Scientist: A phenylalanine sits among hydrophobic neighbors on a helix of our target, the transcriptional repressor NrdR, with arginines nearby. We have a 91-residue minibinder designed against that site.

The target sequence is MQCPSCQNTDSRVLESRSADTGKSVRRRRECLNCDFRFTTYERVETVPITVIKRSESKETFSRSKLLNGLIRACEKTCIDNQKIESIVDEIEIQLQQRNMKEVSSSDLGEMVLGQLKGLSEVAYIRFASVYRQFNGINDFVETLETFKPDKKLATVI

The starting binder is SEAEMLKRIAEKAVRILMKAMEEADEEDREDYEEFLEELERLLKRVFKSEDEKEVLRQLLEMLEKLADFLEKHDEDLSRFFRMMREYFAKQ

Computed backbone of the complex, before any changes:
């Protein structure tokens, strides 16, 4: 690891600890040439992911774009921002674990719907209305399957 | 049967509106409550219908009214119901 002060590559590790919920290792280092102390972070290399739109145009996966779409879908629901952040984190993990260089916007949308399932029926429908292709009756039925029977509605019928 | 499936769809549509109403602002809630009364009457008509074509006709009316009401209250839900209505209208 090159020293920021003298550019020598020899250093010793004084301390190591887990950082970012185990996603990186923080190391305190001391240069063997000039005794300068500095901090480094080591993390697993992440590969850029390309999102393939329905039009076949390509764009780079953006955490912030996905996050903003979820914030919109979850507006005025019981889902708070901390939960939304955890959904985005899980999606990023799944994309990296599959070692995928590309993902279709449809597949990405289905991954998000899988995370929303059981959390909020309204948020699920809002997100599906934008990201799911409705090519047949089963797509609508599947979207509606998130809704449980309501005892009050049974008395109306 | 197909009639039973359409009736289940109508029931779930009303449930979606009820859920959206629970989370609506106090100002909008009166609009939701008024519309819900009409929607419940439409649902009863769907369930009283025995003919598959009549069930479909009643469902299409219900979906259109849902989409129209939601257009100013929840664009994404309105779009969902409009897409559904368009699909069933072609059947």
């Amino acid at each position: 690891m090159q020293c920021p002060s003298c550019q020598n590559t020899d250093s010793r590790v004084l301390e190591s600890r887990s950082a970012d919920t185990g996603k990186s290792v923080r190391r305190r280092r001391e240069c063997l040439n000039c005794d300068f102390r500095f901090t480094t972070y080591e993390r697993v290399e992440t590969v850029p992911i390309t999102v393939i739109k329905r039009s076949e145009s390509k764009e780079t996966f953006s955490r912030s774009k996905l996050l903003n779409g979820l914030i919109r879908a979850c507006e005025k629901t019981c889902i708070d921002n901390q939960k939304i952040e955890s959904i985005v984190d899980e999606i990023e993990i799944q994309l990296q674990q599959r070692n995928m260089k590309e993902v279709s916007s449809s597949d990405l949308g289905e991954m998000v719907l899988g995370q929303l399932k059981g959390l909020s029926e309204v948020a699920y429908i809002r997100f599906a209305s934008v990201y799911r292709q409705f090519n047949g009756i089963n797509d609508f039925v599947e979207t509606l399957e998130t809704f449980k029977p309501d005892k009050k509605l049974a008395t109306v019928i | 049967s197909e009639a039973e499936m359409l009736k289940r769809i109508a029931e779930k549509a009303v449930r979606i509106l009820m859920k959206a109403m629970e989370e609506a602002d106090e100002e909008d809630r009166e609009d939701y409550e008024e519309f819900l009364e009409e929607l419940e009457r439409l649902l009863k008509r769907v369930f009283k219908s025995e003919d598959e074509k009549e069930v479909l006709r009643q469902l299409l009316e219900m979906l259109e009214k849902l989409a129209d009401f939601l257009e100013k209250h929840d664009e994404d839900l309105s779009r969902f119901f409009r897409m559904m209505r368009e699909y069933f209208a072609k059947q």

Colleague: That phenylalanine is the target's F140, which the binder's fourth helix covers while its first and second reach the target's tail. Every structure and outcome here is computed, with nothing measured in a lab. Each round changes the incumbent, the best binder so far.

Scientist: Does the binder gain or lose affinity with F47S, D76E and F80L?

Colleague: It loses a great deal of predicted affinity, and no reliable complex emerges. In the incumbent, F47 rests on the target's I157, D76 pairs with its R72, and F80 fills the patch around its F140. Shrinking both aromatics plausibly costs hydrophobic contact, but the changes can't be separated.

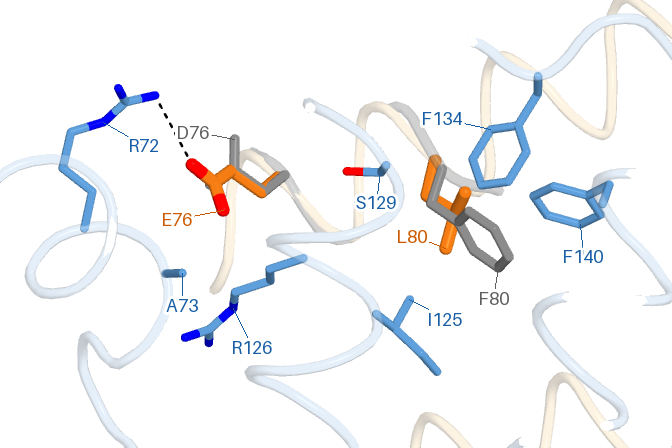
F80L and D76E near the target's R72, R126 and F140, with old side chains gray, new ones orange and target residues blue. Dashes in these pictures mark polar contacts in a single prediction; the text counts only contacts that most of the models share.

Scientist: If I order E11V, E23D and K44R, should I expect better or worse binding?

Colleague: Worse; predicted binding drops. The original residues touch the target's L153 and I157, T77, and V156, respectively. The variant's placement is too uncertain to show which change matters.

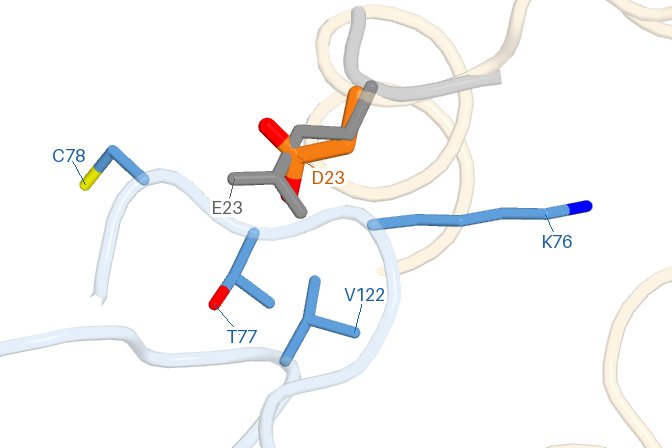
E23D beside the target's K76, T77 and C78.

Scientist: What's the verdict on R15E with I16M?

Colleague: Unfavorable: weaker predicted binding. The binder's R15 lies along the target's F147 to D150 and hydrogen-bonds to the K148 backbone. Glutamate can't donate that bond and touches only the target's P149 and L153. Methionine keeps isoleucine's contact with F147, so I suspect R15E more.

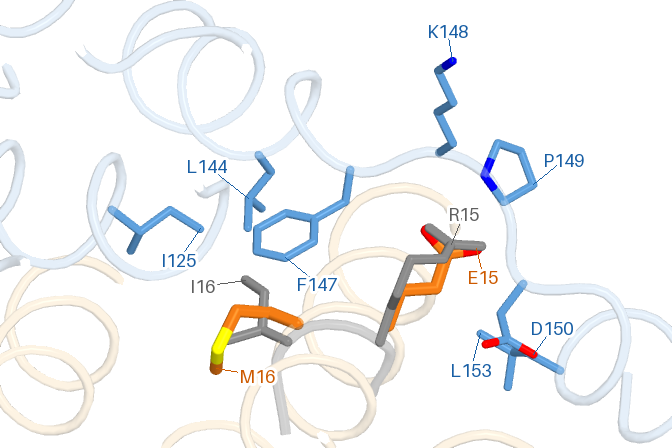
R15E and I16M near the target's F147, K148, P149 and D150.

Scientist: How do E11D and F80M affect binding strength?

Colleague: It falls sharply in the prediction, leaving no dependable pose. Aspartate has less reach toward the target's L153 and I157, and methionine lacks the ring that meets its I125, F134 and F140. Either could contribute.

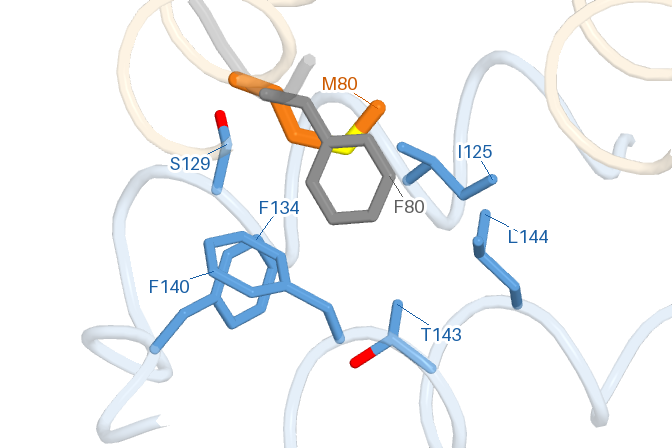
F80M among the target's I125, F134, F140 and L144.

Scientist: Is the version with M84W and Y87N a better binder?

Colleague: No, it's predicted to be far poorer, with no settled position. The binder's M84 lies against the target's F140 and L144, where tryptophan may be too bulky. Asparagine also removes the Y87 ring, which covers the target's G136, I137 and F140.

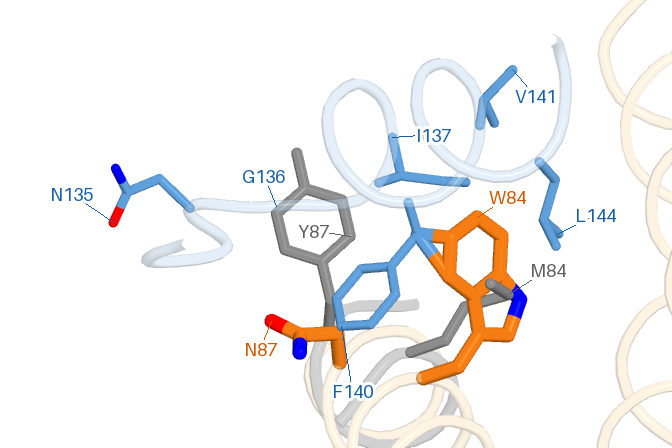
Y87N and M84W near the target's I137, F140 and L144.

Scientist: Do E23D and E75I gain or lose affinity?

Colleague: They lose heavily, by prediction, and the docking becomes uncertain. The binder's E23 touches the target's T77, while its E75 forms a salt bridge with the target's R72. Isoleucine can't make that pairing, which may be the cost.

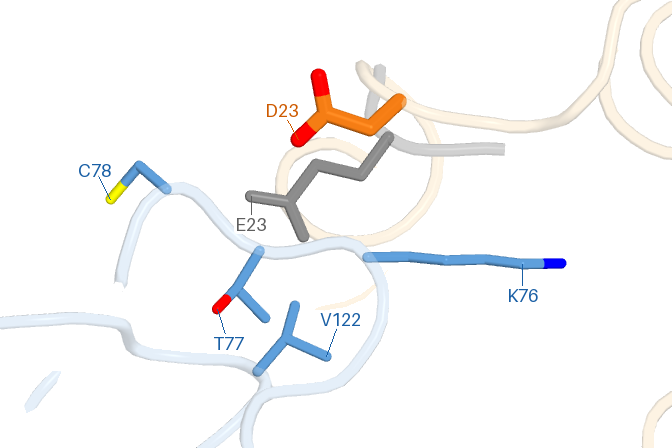
E23D laid onto the earlier design's pose, near the target's K76 and T77.

Scientist: Would K12Y, E23D and F47L bind better or worse?

Colleague: Neither; predicted binding is about the same, so the starting design stays. Y12 gives up lysine's salt bridge with the target's E145 but lies against its L144, F147 and P149. D23 shifts to the target's K76, and L47 still reaches its I157. E23D is tolerable here, which casts suspicion on its earlier companions.

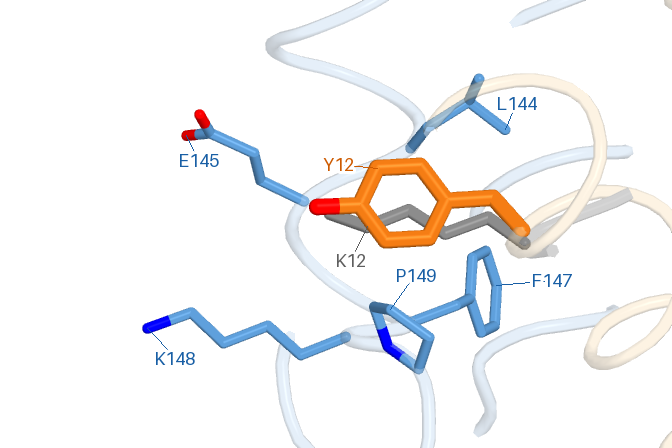
K12Y beside the target's L144, E145, F147 and P149.

Scientist: And the verdict on L77M with R79F?

Colleague: Very unfavorable: much weaker predicted binding, without a trustworthy pose. The binder's L77 nestles against the target's I125 and R126. Its R79 hydrogen-bonds to the target's S129, though it sits near the like-charged R72. Altered packing or a bulky ring at this polar spot could be responsible.

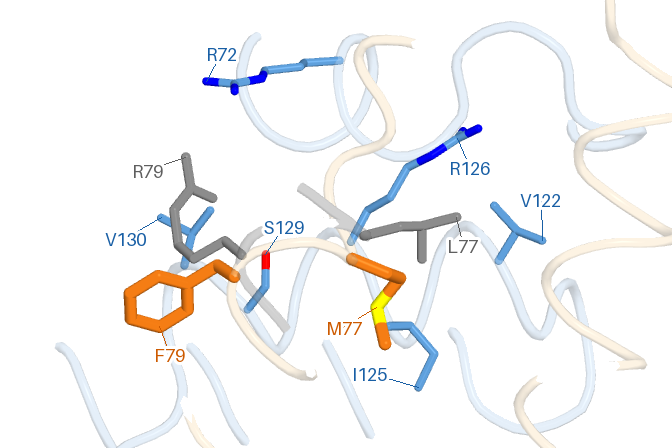
L77M and R79F laid onto the earlier design's pose, near the target's R72, I125, R126 and S129.

Scientist: What impact do E23N, D76L and M83R have?

Colleague: Predicted binding strength increases greatly, and this becomes the incumbent. The binder's L76 gives up aspartate's salt bridge, lying against the target's R72 and R126 instead; arginine's long carbon chain can accommodate a hydrophobic neighbor. R83 keeps methionine's contacts with the target's F134 and F140 and hydrogen-bonds to its S129 backbone. N23 moves from the target's T77 to bond with its K76 backbone. The credit belongs to the set.

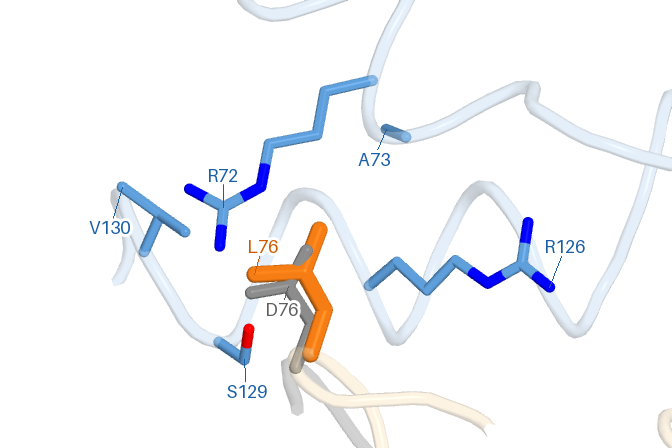
D76L near the target's R72, R126 and S129.

Scientist: Does a version with E11A, K44N and F80M beat that incumbent?

Colleague: No, it's modelled as a far poorer binder. Unlike phenylalanine, M80 misses the target's F140, T143 and L144. A11 loses the target's I157 and only grazes L153, while position 44 remains marginal. Lost packing at 80 and 11 is the likely explanation.

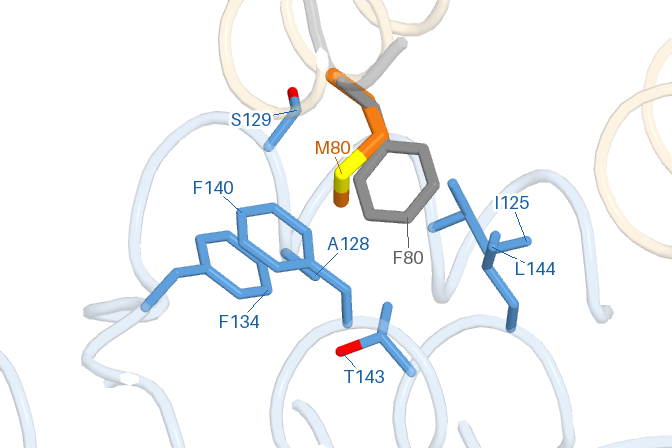
F80M among the target's I125, S129, F134 and F140.

Scientist: Is affinity gained or lost with I16A and F80L?

Colleague: Lost, and the predicted drop is large. L80 reaches only the target's S129 and F134, and A16 leaves its E121 and I125 for F147. Every variant replacing F80 has fared badly, suggesting the patch needs that broad ring, although it never changes alone.

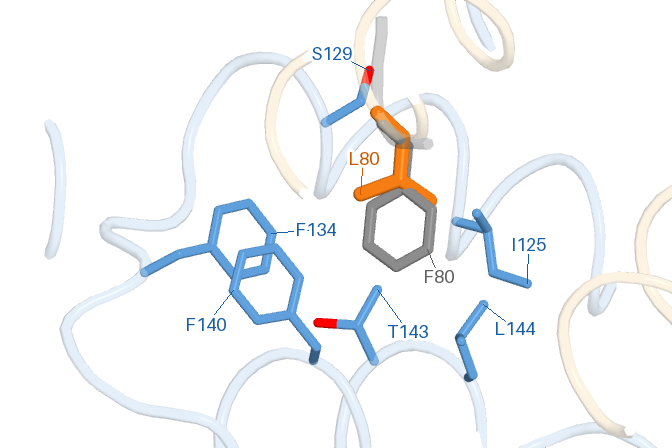
F80L among the target's S129, F134, F140 and L144.

Scientist: If I order L43Q, L76S and L77N, is binding better or worse?

Colleague: Far worse in the model, which can't place the binder convincingly. L43 touches the target's I157, L76 its R72 and R126, and L77 its V122, I125 and R126. Making them all polar probably sacrifices hydrophobic packing and may destabilize the binder itself.

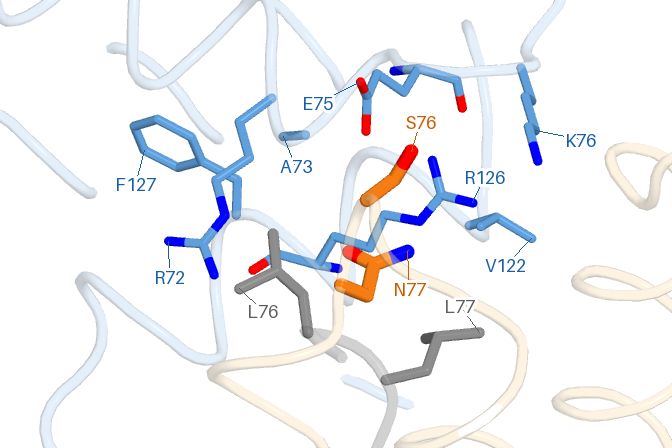
L76S and L77N laid onto the earlier design's pose, near the target's R72, V122 and R126.

Scientist: What's the call on L76V, L77R and Y87W?

Colleague: Strongly unfavorable for predicted binding, again without a clear pose. Valine shortens the reach toward the target's arginines, R77 would bring positive charge beside its R126, and tryptophan might crowd its G136 and I137. None is isolated.

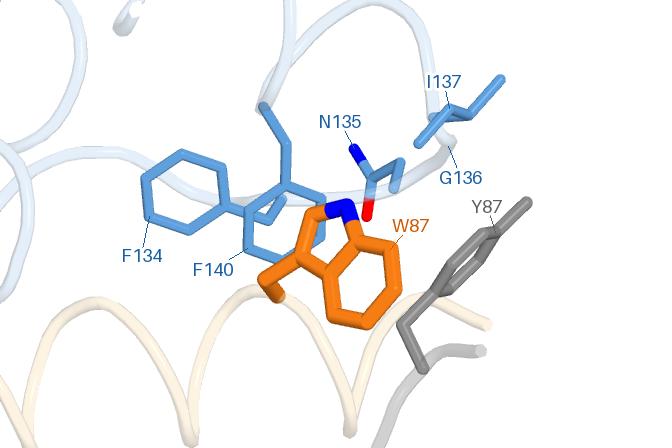
Y87W laid onto the earlier design's pose, near the target's G136, I137 and F140.

Scientist: What do K44S and M84Q do to binding strength?

Colleague: It decreases steeply, as computed. The binder's K44 only brushes the target's V156, so serine has little to lose. Q84 retains the target's F140 but loses L144, and its polar amide seems a poor substitute for methionine on this greasy surface.

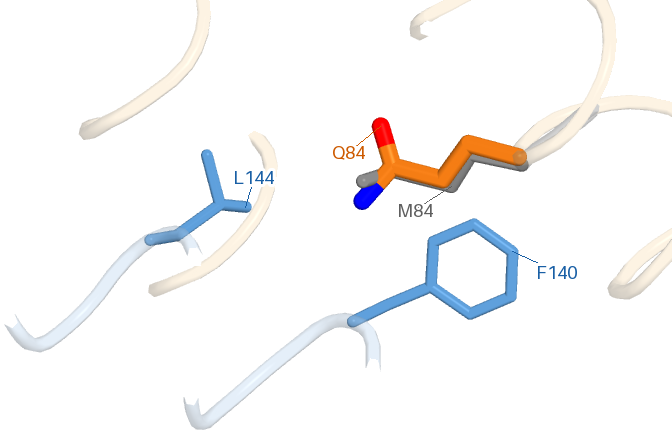
M84Q beside the target's F140 and L144.

Scientist: Is the version with I9V and R79N the better binder?

Colleague: Yes, it's predicted to be better and becomes the incumbent. V9 has looser contact with the target's V141 and L144 than isoleucine, and N79 drops arginine's bond to its S129 backbone. Those losses don't explain a gain. Less positive charge near the target's R72 might help, but that's conjecture.

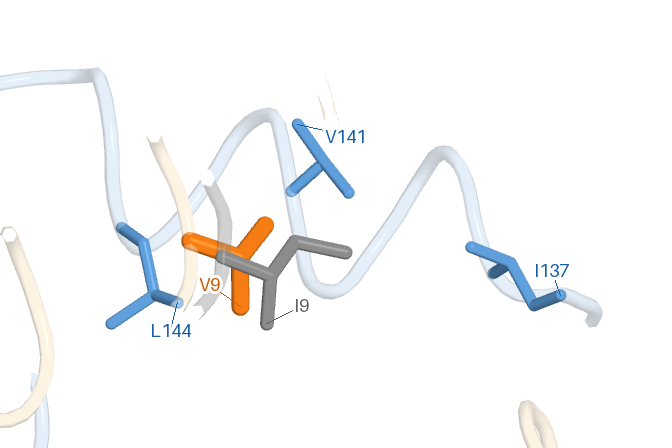
I9V near the target's I137, V141 and L144.

Scientist: Do E40Q, K44R and Y87A gain or lose affinity?

Colleague: Neither; predicted affinity is conserved, so the incumbent stays. Q40 loosens contact with the target's V156, and R44 just reaches its I157. A87 keeps only the target's F140, losing tyrosine's hydrogen bond to the F134 backbone and its contacts along N135 to I137. That ring seems dispensable here, unless the other changes compensate.

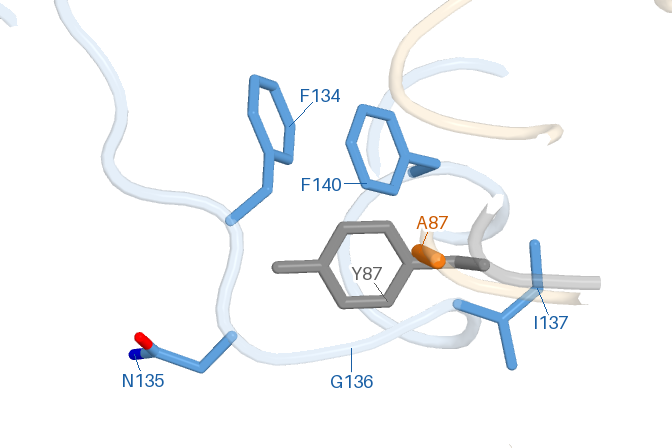
Y87A near the target's F134, N135, I137 and F140.

Scientist: Should I expect better or worse binding from L76F, L77Q and F88W?

Colleague: Much worse, by prediction, with the binder's position unresolved. L76 fits against the target's R72, R126 and V130, and F88 against its I137, so larger rings might crowd both spots. Q77 puts a polar group where leucine meets the target's I125.

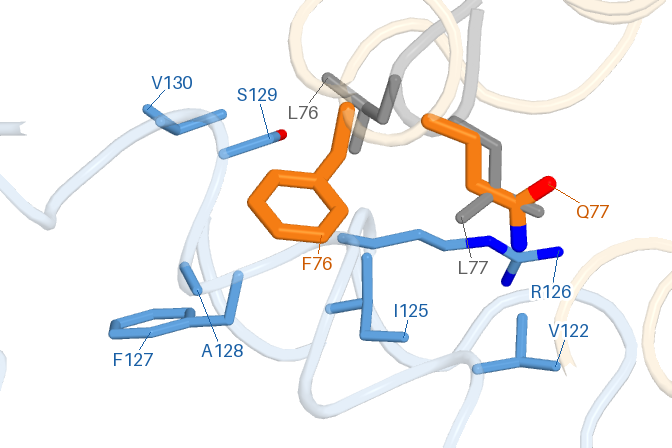
L76F and L77Q laid onto the earlier design's pose, near the target's I125, R126 and V130.

Scientist: What's the verdict on K12R with K48E?

Colleague: Indifferent: no real predicted change, and the incumbent stands. Like lysine, R12 touches the target's L144 and hydrogen-bonds to its F147 backbone; it trades the L144 backbone bond for contact with E145. Position 48 makes no lasting target contact either way.

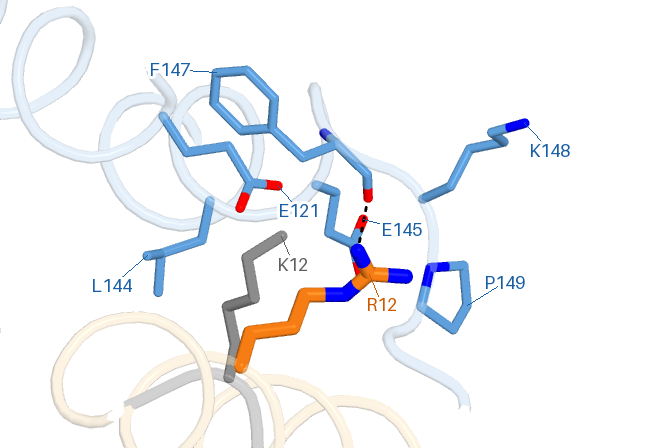
K12R beside the target's L144, E145 and F147.

Scientist: Which design comes out best overall?

Colleague: The one carrying I9V, E23N, D76L, R79N and M83R. It is predicted to bind far better than the start, with a confidently modelled interface.

Its sequence is SEAEMLKRVAEKAVRILMKAMENADEEDREDYEEFLEELERLLKRVFKSEDEKEVLRQLLEMLEKLADFLEKHDELLSNFFRRMREYFAKQ

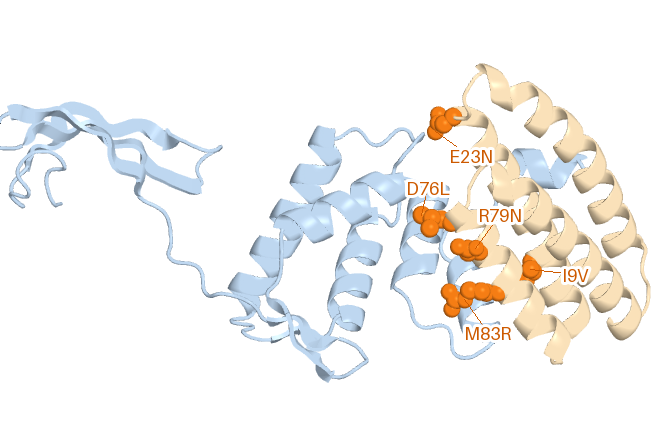
The whole final complex, with the target pale blue, the binder pale orange and side chains differing from the start as orange spheres.

Scientist: So what does this target want from a binder?

Colleague: The predictions favor a hydrophobic center on the binder's fourth helix: phenylalanine at 80 and methionine at 84 over the target's F140 and L144, and leucine at 77 against its I125 and R126. Beside these, they favor leucine at 76 along the target's arginines, arginine at 83 and asparagine at 23, as a set, and likewise valine at 9 with asparagine at 79.

On the binder's first helix, they favor keeping isoleucine at 16, arginine at 15 to bond with the target's K148 backbone, and glutamate at 11 to reach its tail. Binder positions 12, 40, 44 and 48 look more forgiving, and 87 tolerates alanine in one combination.

Avoid shrinking the binder's F80, making 77 or 84 polar, enlarging 84, or reversing the charge at 15. Since every round combines changes, each of these preferences remains an inference.